Engineer: An arginine projects from a helix beside an exposed strand in our target, a histidine kinase/HSP90-like ATPase domain-containing protein from Dactylosporangium.

The target sequence is MDLRLTVDLPRDLDRMNTLRHVLDGALDGLGVAAQAREDVGLIISETWANVIAHVRVGAAFQVRATVDEDQCVIEVTHPGDQASEVINALTTSGHSLRIVAALADAVDVDSDGLLVKVTKKL

The starting minibinder is MPNPKFTVRIKVFEQEILIVFQDNDAEIVRRVLPKILDVFKGDLVEINIYDRDGKELASVKKRLQ

Predicted starting complex, target first:
């Protein structure tokens, strides 16, 4: 019982609001409680804000959300050559992903070809 | 075992969202898809539906209400 979302997000915070609302609608349709949906929304917003802080203007990123009845997994990838610079920035900034780590059940940087993978149990 | 799946593509302005239903339980789709489309209420959208092989099953361009 899997729902999979794929969004191609250039460096643009307005498009993140669309992804957040679409994912909230999907989780609502699946019967996920409001608190968990709010946590996912904050996770998406904070993850994206930290990623785009370290990229060149115009860079495109793919965000994929995979949802089932047990969890939501958010994956951020970059198909270009900036991945190493972004990964380094995310791992050396002491505050970058603290909010995400406080809300999520797992946060993995530079894992399996992904910039960031975030897991939230529902 | 592979399950029937389909893809819904929603294009609004220059944004594109692909929603893949891996286990397309009709009740799940009926509850989820309208909630997603509500995000685009009032917008001019292009919606395409594809089967598991990529064959277009439906294509609509309209302003959602």
């Amino acid at each position: 019982m899997d729902l999979r979302l794929t969004v191609d997000l250039p460096r643009d915070l307005d498009r993140m609001n669309t992804l957040r609302h679409v994912l909230d609608g999907a989780l609502d349709g699946l019967g996920v409680a409001a608190q968990a949906r709010e946590d996912v929304g904050l996770i998406i917003s904070e993850t994206w804000a930290n990623v785009i802080a370290h990229v060149r203007v115009g860079a495109a990123f793919q965000v994929r959300a995979t949802v089932d009845e047990d969890q939501c997994v958010i994956e951020v990838t970059h198909p270009g050559d900036q991945a190493s610079e972004v990964i380094n920035a995310l791992t050396t900034s002491g505050h970058s992903l603290r909010i995400v780590a406080a809300l999520a059940d797992a946060v993995d940087v530079d894992s399996d070809g992904l910039l960031v993978k975030v897991t939230k149990k529902l | 075992m592979p399950n029937p799946k389909f893809t819904v593509r929603i294009k609004v302005f220059e944004q594109e969202i692909l929603i893949v239903f891996q286990d397309n339980d009709a009740e799940i789709v009926r509850r989820v898809l309208p909630k997603i489309l509500d995000v685009f209420k009032g917008d001019l959208v292009e919606i395409n539906i594809y089967d598991r092989d990529g064959k277009e099953l439906a294509s609509v361009k309209k302003r959602l209400q």

How do they meet?

Analyst: That arginine, target Arg15, forms a salt bridge with binder Glu14. The binder's second strand pairs with the target strand, and its helix lies against the target helix. All structures and effects on binding here are computed from a model's assessment of the interface, not measured.

Engineer: What about changing binder isoleucine 19 to phenylalanine, glutamine 22 to tryptophan and arginine 31 to methionine? They touch target Leu3, Asp2 and Gly29, respectively.

Analyst: Predicted binding is weaker. Phe19 adds target Leu5, but Trp22 loses a backbone hydrogen bond, perhaps loosening the strand pairing.

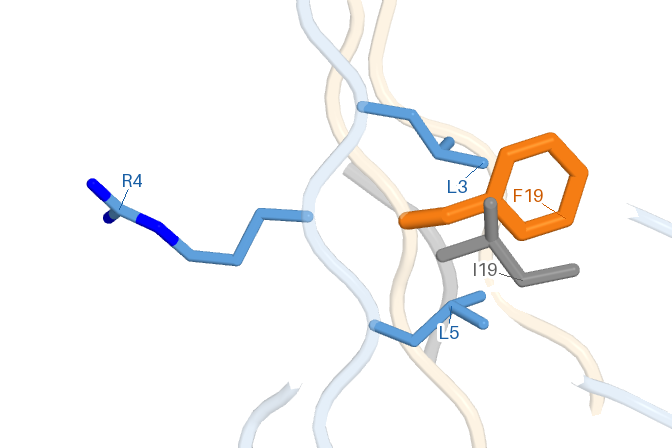
Isoleucine 19 to phenylalanine, old side chain gray and new orange, with target Leu3, Arg4 and Leu5 in blue. Each close-up shows one of several predicted models, with close polar atoms joined by dashes; the text counts only contacts that most of the models share.

Engineer: And isoleucine 19 to tyrosine, valine 20 to glutamate and phenylalanine 21 to asparagine? Val20 pairs with target Arg4; its neighbors contact target Leu3.

Analyst: This is computed to be strongly unfavorable, with no reliable placement. The strand may need its hydrophobic character.

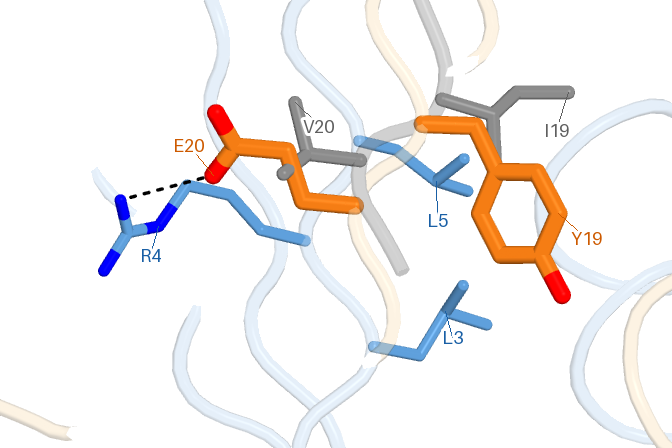
Valine 20 to glutamate and isoleucine 19 to tyrosine, with target Leu3 and Arg4.

Engineer: Glutamine 15 to leucine? This loop residue touches target Arg15 and hydrogen-bonds to target Thr18.

Analyst: Predicted binding is stronger, making this the running best. Leucine touches both without the hydrogen bond, so nonpolar contact with their carbon atoms may suffice.

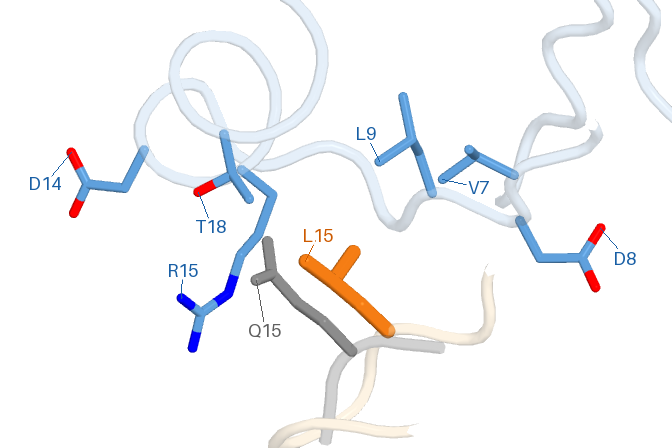
Glutamine 15 to leucine, with target Arg15 and Thr18.

Engineer: Take isoleucine 17 to leucine, phenylalanine 21 to aspartate and arginine 31 to glutamine. The originals meet target Val7, Leu3 and Gly29.

Analyst: That mutant is expected to be a much weaker binder. It shifts, Asp21 disengages and strand hydrogen bonds disappear. Putting charge beside a hydrophobic patch may contribute.

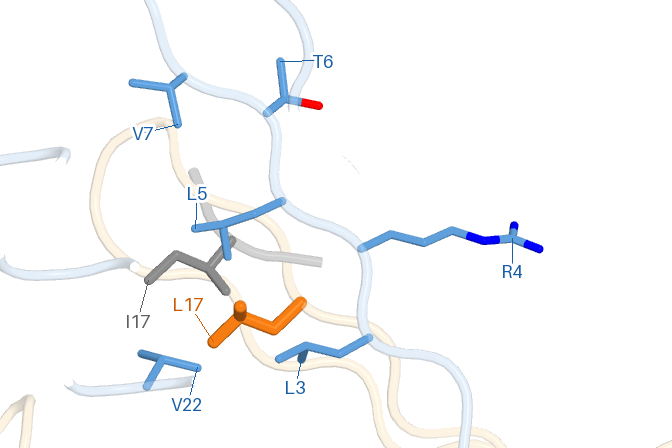
Isoleucine 17 to leucine, with target Leu3, Leu5, Val7 and Val22.

Engineer: Valine 20 to methionine, where the backbone pairs with target Arg4?

Analyst: Predicted binding is about the same, so valine stays. Methionine keeps the pairing and adds side-chain contact there, without evident benefit.

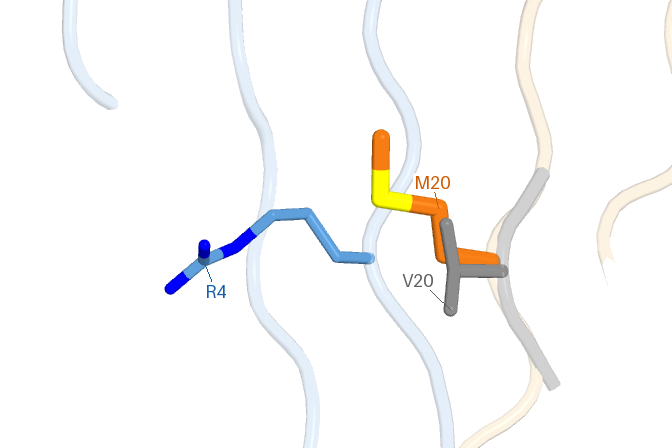
Valine 20 to methionine, with target Arg4.

Engineer: What about that same valine 20 to arginine, plus phenylalanine 40 to arginine? Phe40 rests against target Thr18 and Val22.

Analyst: The pair is computed to be highly unfavorable, and the binder's position becomes uncertain. Burying charge between the helices or repelling target Arg4 could be responsible.

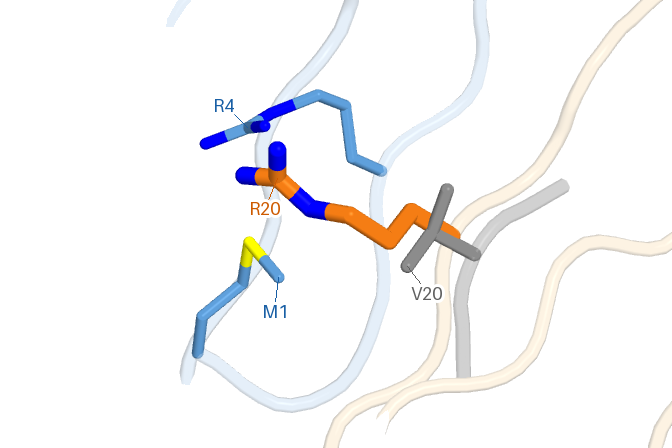
Valine 20 to arginine, overlaid on the earlier pose, with target Met1 and Arg4.

Engineer: And valine 20 to isoleucine, again opposite target Arg4?

Analyst: It is computed to be neutral and is not kept. The pairing persists, suggesting this position tolerates several nonpolar side chains.

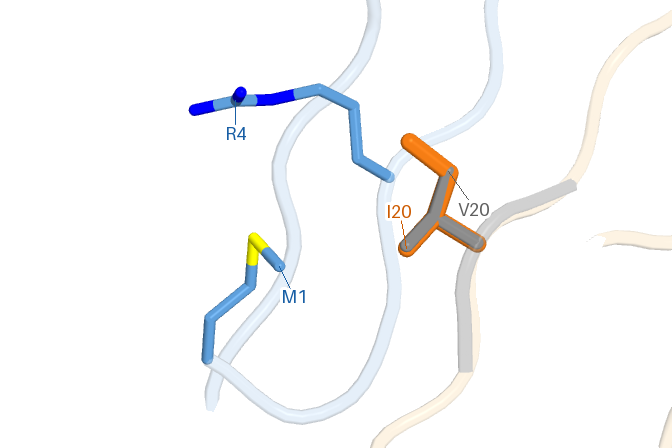
Valine 20 to isoleucine, with target Met1 and Arg4.

Engineer: Consider glutamate 16 to lysine with leucine 18 to methionine. Glu16 sits near target Asp8, and Leu18 pairs with target Thr6.

Analyst: This is expected to be a stronger binder and becomes the running best. The strand pairing slides by two residues: Met18 bonds to target Asp8, Lys16 meets target Pro10, and Ile17 reaches target Arg15 and Thr18. Relieving repulsion between two acids may help, though neither substitution is isolated.

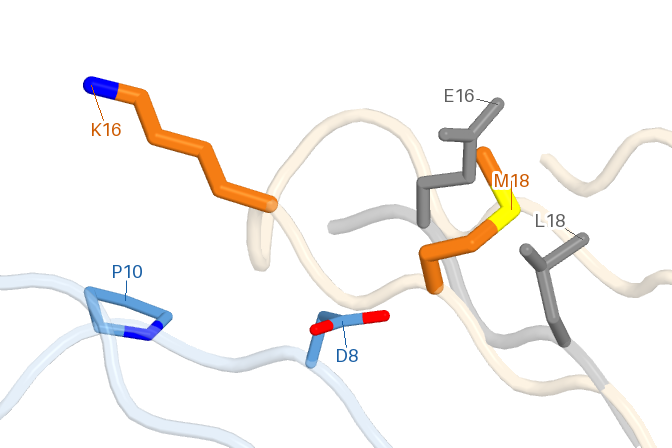
Glutamate 16 to lysine and leucine 18 to methionine, old binder overlaid on the new pose, with target Asp8 and Pro10.

Engineer: Lysine 5 to arginine, leucine 15 to aspartate and valine 32 to phenylalanine? Lys5 has no stable partner, Leu15 contacts target Arg15, and Val32 meets target Ala26, Gly29 and Leu30.

Analyst: Predicted binding is far weaker, despite a salt bridge from Asp15 to target Arg15. Phe32 reaches target Leu3 and Gly25 and may be too bulky between the helices.

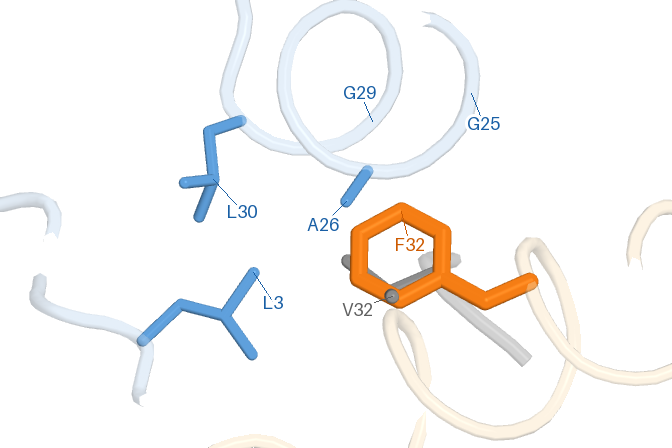
Valine 32 to phenylalanine, with target Leu3, Ala26 and Gly29.

Engineer: How about isoleucine 17 to glutamate, against target Arg15 and Thr18?

Analyst: It is computed to be unfavorable. Glutamate gains a salt bridge to that arginine and touches target Leu9, which apparently cannot replace isoleucine's nonpolar packing.

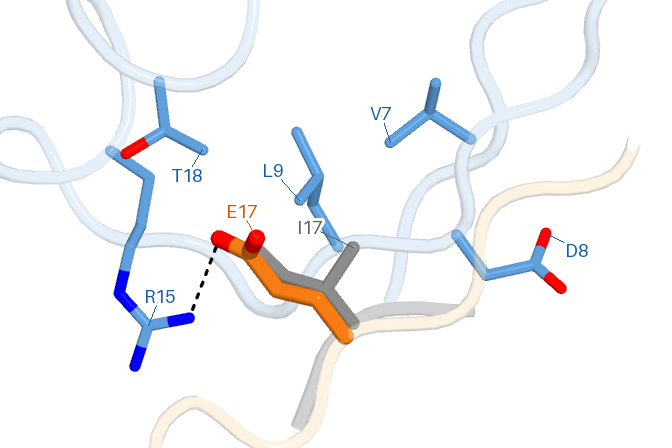
Isoleucine 17 to glutamate, with target Leu9, Arg15 and Thr18.

Engineer: Glutamine 22 to aspartate and isoleucine 36 to tyrosine? Gln22 now pairs with target Arg4, and Ile36 touches target Val22.

Analyst: A much weaker binder is expected, with no dependable arrangement. Tyrosine might crowd the helices, and aspartate generally suits strands poorly.

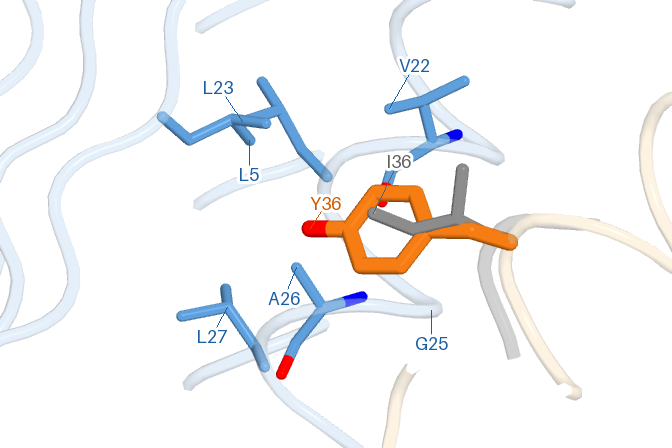
Isoleucine 36 to tyrosine, overlaid on the earlier pose, with target Val22 and Ala26.

Engineer: What of leucine 15 to glutamate, beside target Arg15, and valine 39 to leucine, against target His21 and Val22?

Analyst: Predicted binding is essentially unchanged, and neither is kept. Leu39 retains those partners, while Glu15 forms a salt bridge with the arginine, possibly offsetting lost packing.

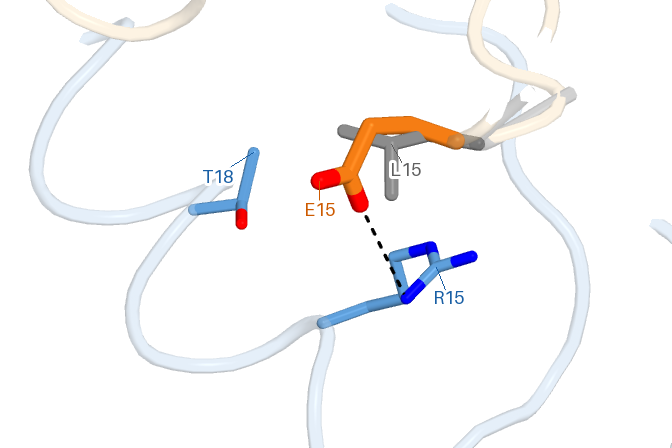
Leucine 15 to glutamate, with target Arg15 and Thr18.

Engineer: Lysine 16 to leucine, methionine 18 to leucine and glutamine 22 to glutamate? Their target partners are Pro10, Asp8 and Arg4.

Analyst: Together they are computed to be unfavorable. Leu18 pairs with target Thr6 again and Glu22 loses its backbone pairing, so slipping toward the earlier alignment may be the cost.

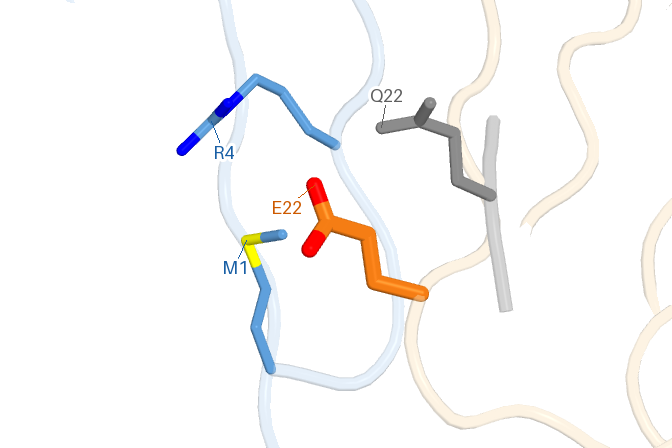
Glutamine 22 to glutamate, old binder overlaid on the new pose, with target Met1 and Arg4.

Engineer: Arginine 31 to leucine? The arginine touches target Gly29 and hydrogen-bonds to its backbone.

Analyst: Predicted binding holds level, so the running best stands. Leucine keeps the contact without the bond, which therefore seems dispensable.

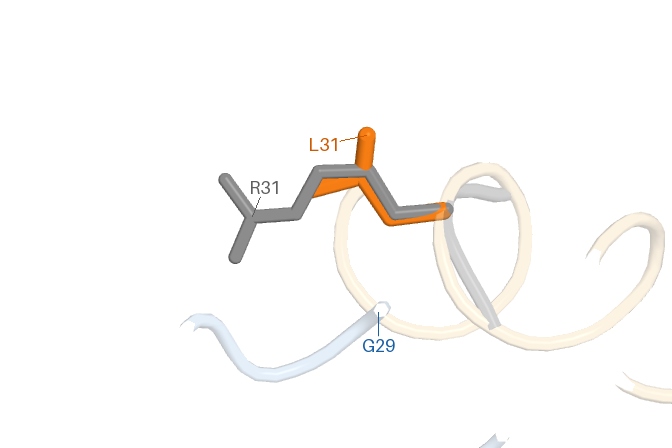
Arginine 31 to leucine, with target Gly29.

Engineer: Leucine 15 to isoleucine and aspartate 23 to asparagine? Leu15 has a backbone hydrogen bond to target Arg15; Asp23 only grazes target Asp2 and Leu3.

Analyst: This mutant is computed to be neutral and is set aside. The binder shifts, losing that bond while Asn23 gains one to target Met1, perhaps an even trade.

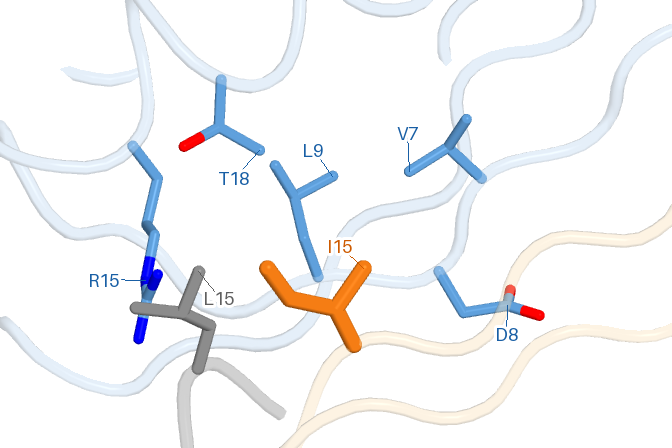
Leucine 15 to isoleucine, old binder overlaid on the new pose, with target Arg15 and Thr18.

Engineer: Phenylalanine 13 to tyrosine, aspartate 23 to threonine and arginine 31 to lysine? Phe13 lacks a consistent partner, Asp23 skims target Asp2, and Arg31 bonds to target Gly29.

Analyst: Predicted binding is stronger, and all three enter the running best. Thr23 hydrogen-bonds to the backbone of target Asp2, Lys31 touches target Gly29, and Tyr13 stays unengaged. Replacing an acid near another acid with strand-friendly threonine plausibly helps, but the credit cannot be separated.

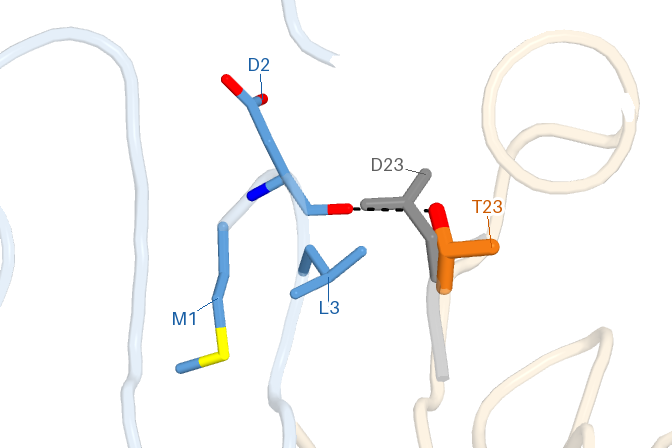
Aspartate 23 to threonine, with target Met1, Asp2 and Leu3.

Engineer: Leucine 15 to phenylalanine, methionine 18 to tyrosine and isoleucine 36 to methionine? They contact target Arg15, Asp8 and Val22.

Analyst: This is expected to be a weaker binder. Met36 adds target Leu5 and Ala26, but Phe15 loses its backbone hydrogen bond and Val39 leaves target Val22. The new shapes may disturb the fit.

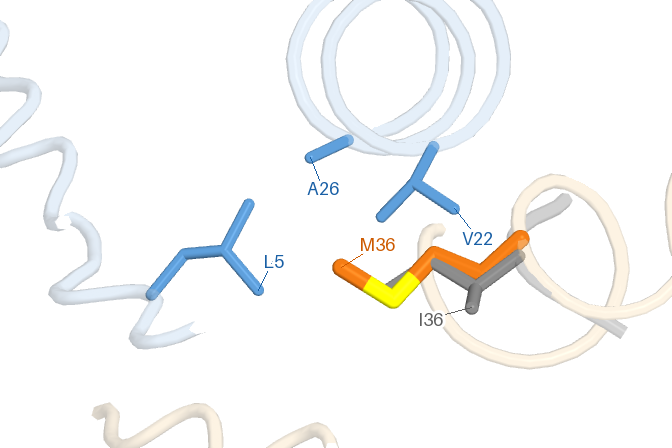
Isoleucine 36 to methionine, with target Leu5, Val22 and Ala26.

Engineer: Leucine 15 to glutamine, methionine 18 to leucine and threonine 23 to lysine? These hydrogen-bond to target Arg15, Asp8 and Asp2.

Analyst: Predicted binding is much weaker. Those bonds survive, while binder Ile28 and Val32 lose target Leu30. The contacts do not fully explain so large a drop.

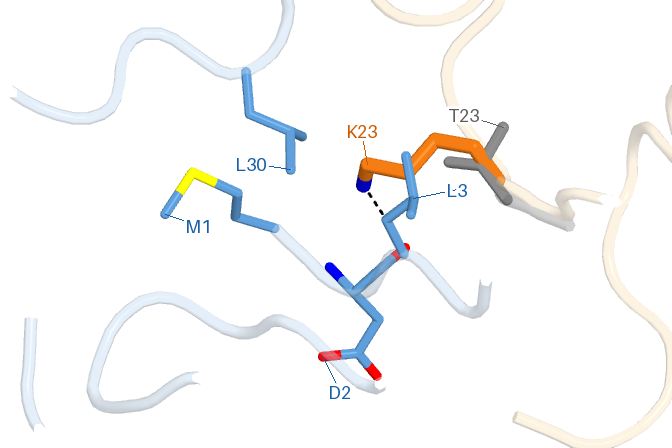
Threonine 23 to lysine, with target Asp2, Leu3 and Leu30.

Engineer: Which design is best overall?

Analyst: The one carrying Tyr13, Leu15, Lys16, Met18, Thr23 and Lys31. Its interface is confidently modelled, and its predicted binding is far stronger than the starting design's.

Its sequence is MPNPKFTVRIKVYELKIMIVFQTNDAEIVRKVLPKILDVFKGDLVEINIYDRDGKELASVKKRLQ

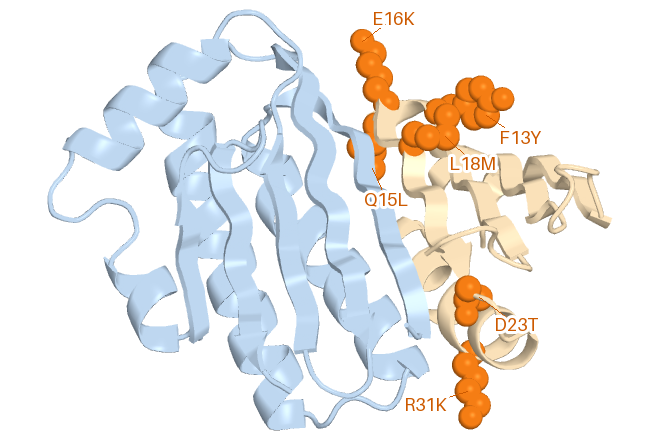
The final complex, target pale blue and binder pale orange, with side chains that differ from the start as orange spheres.

Engineer: What does this target want from a binder?

Analyst: The predictions favor a strand whose positions 18, 20 and 22 pair with the backbone of target Asp8, Thr6 and Arg4. Beside target Arg15 they favor nonpolar Leu15 and Ile17; mutants with salt bridges there bring no gain. Lysine at binder 16 and threonine at 23 look preferable to acids, though each arrives with other substitutions.

They also favor keeping binder Ile19, Phe21, Val32, Ile36, Val39 and Phe40 hydrophobic, covering the target surface around Leu3, Val22 and Leu30. Binder position 20 tolerates other nonpolar residues, and 31 needs no charge. Judging from combined substitutions, avoid polar or charged residues at binder 21 and 40, charges at 20 and 22, and aromatic bulk at 32 and 36.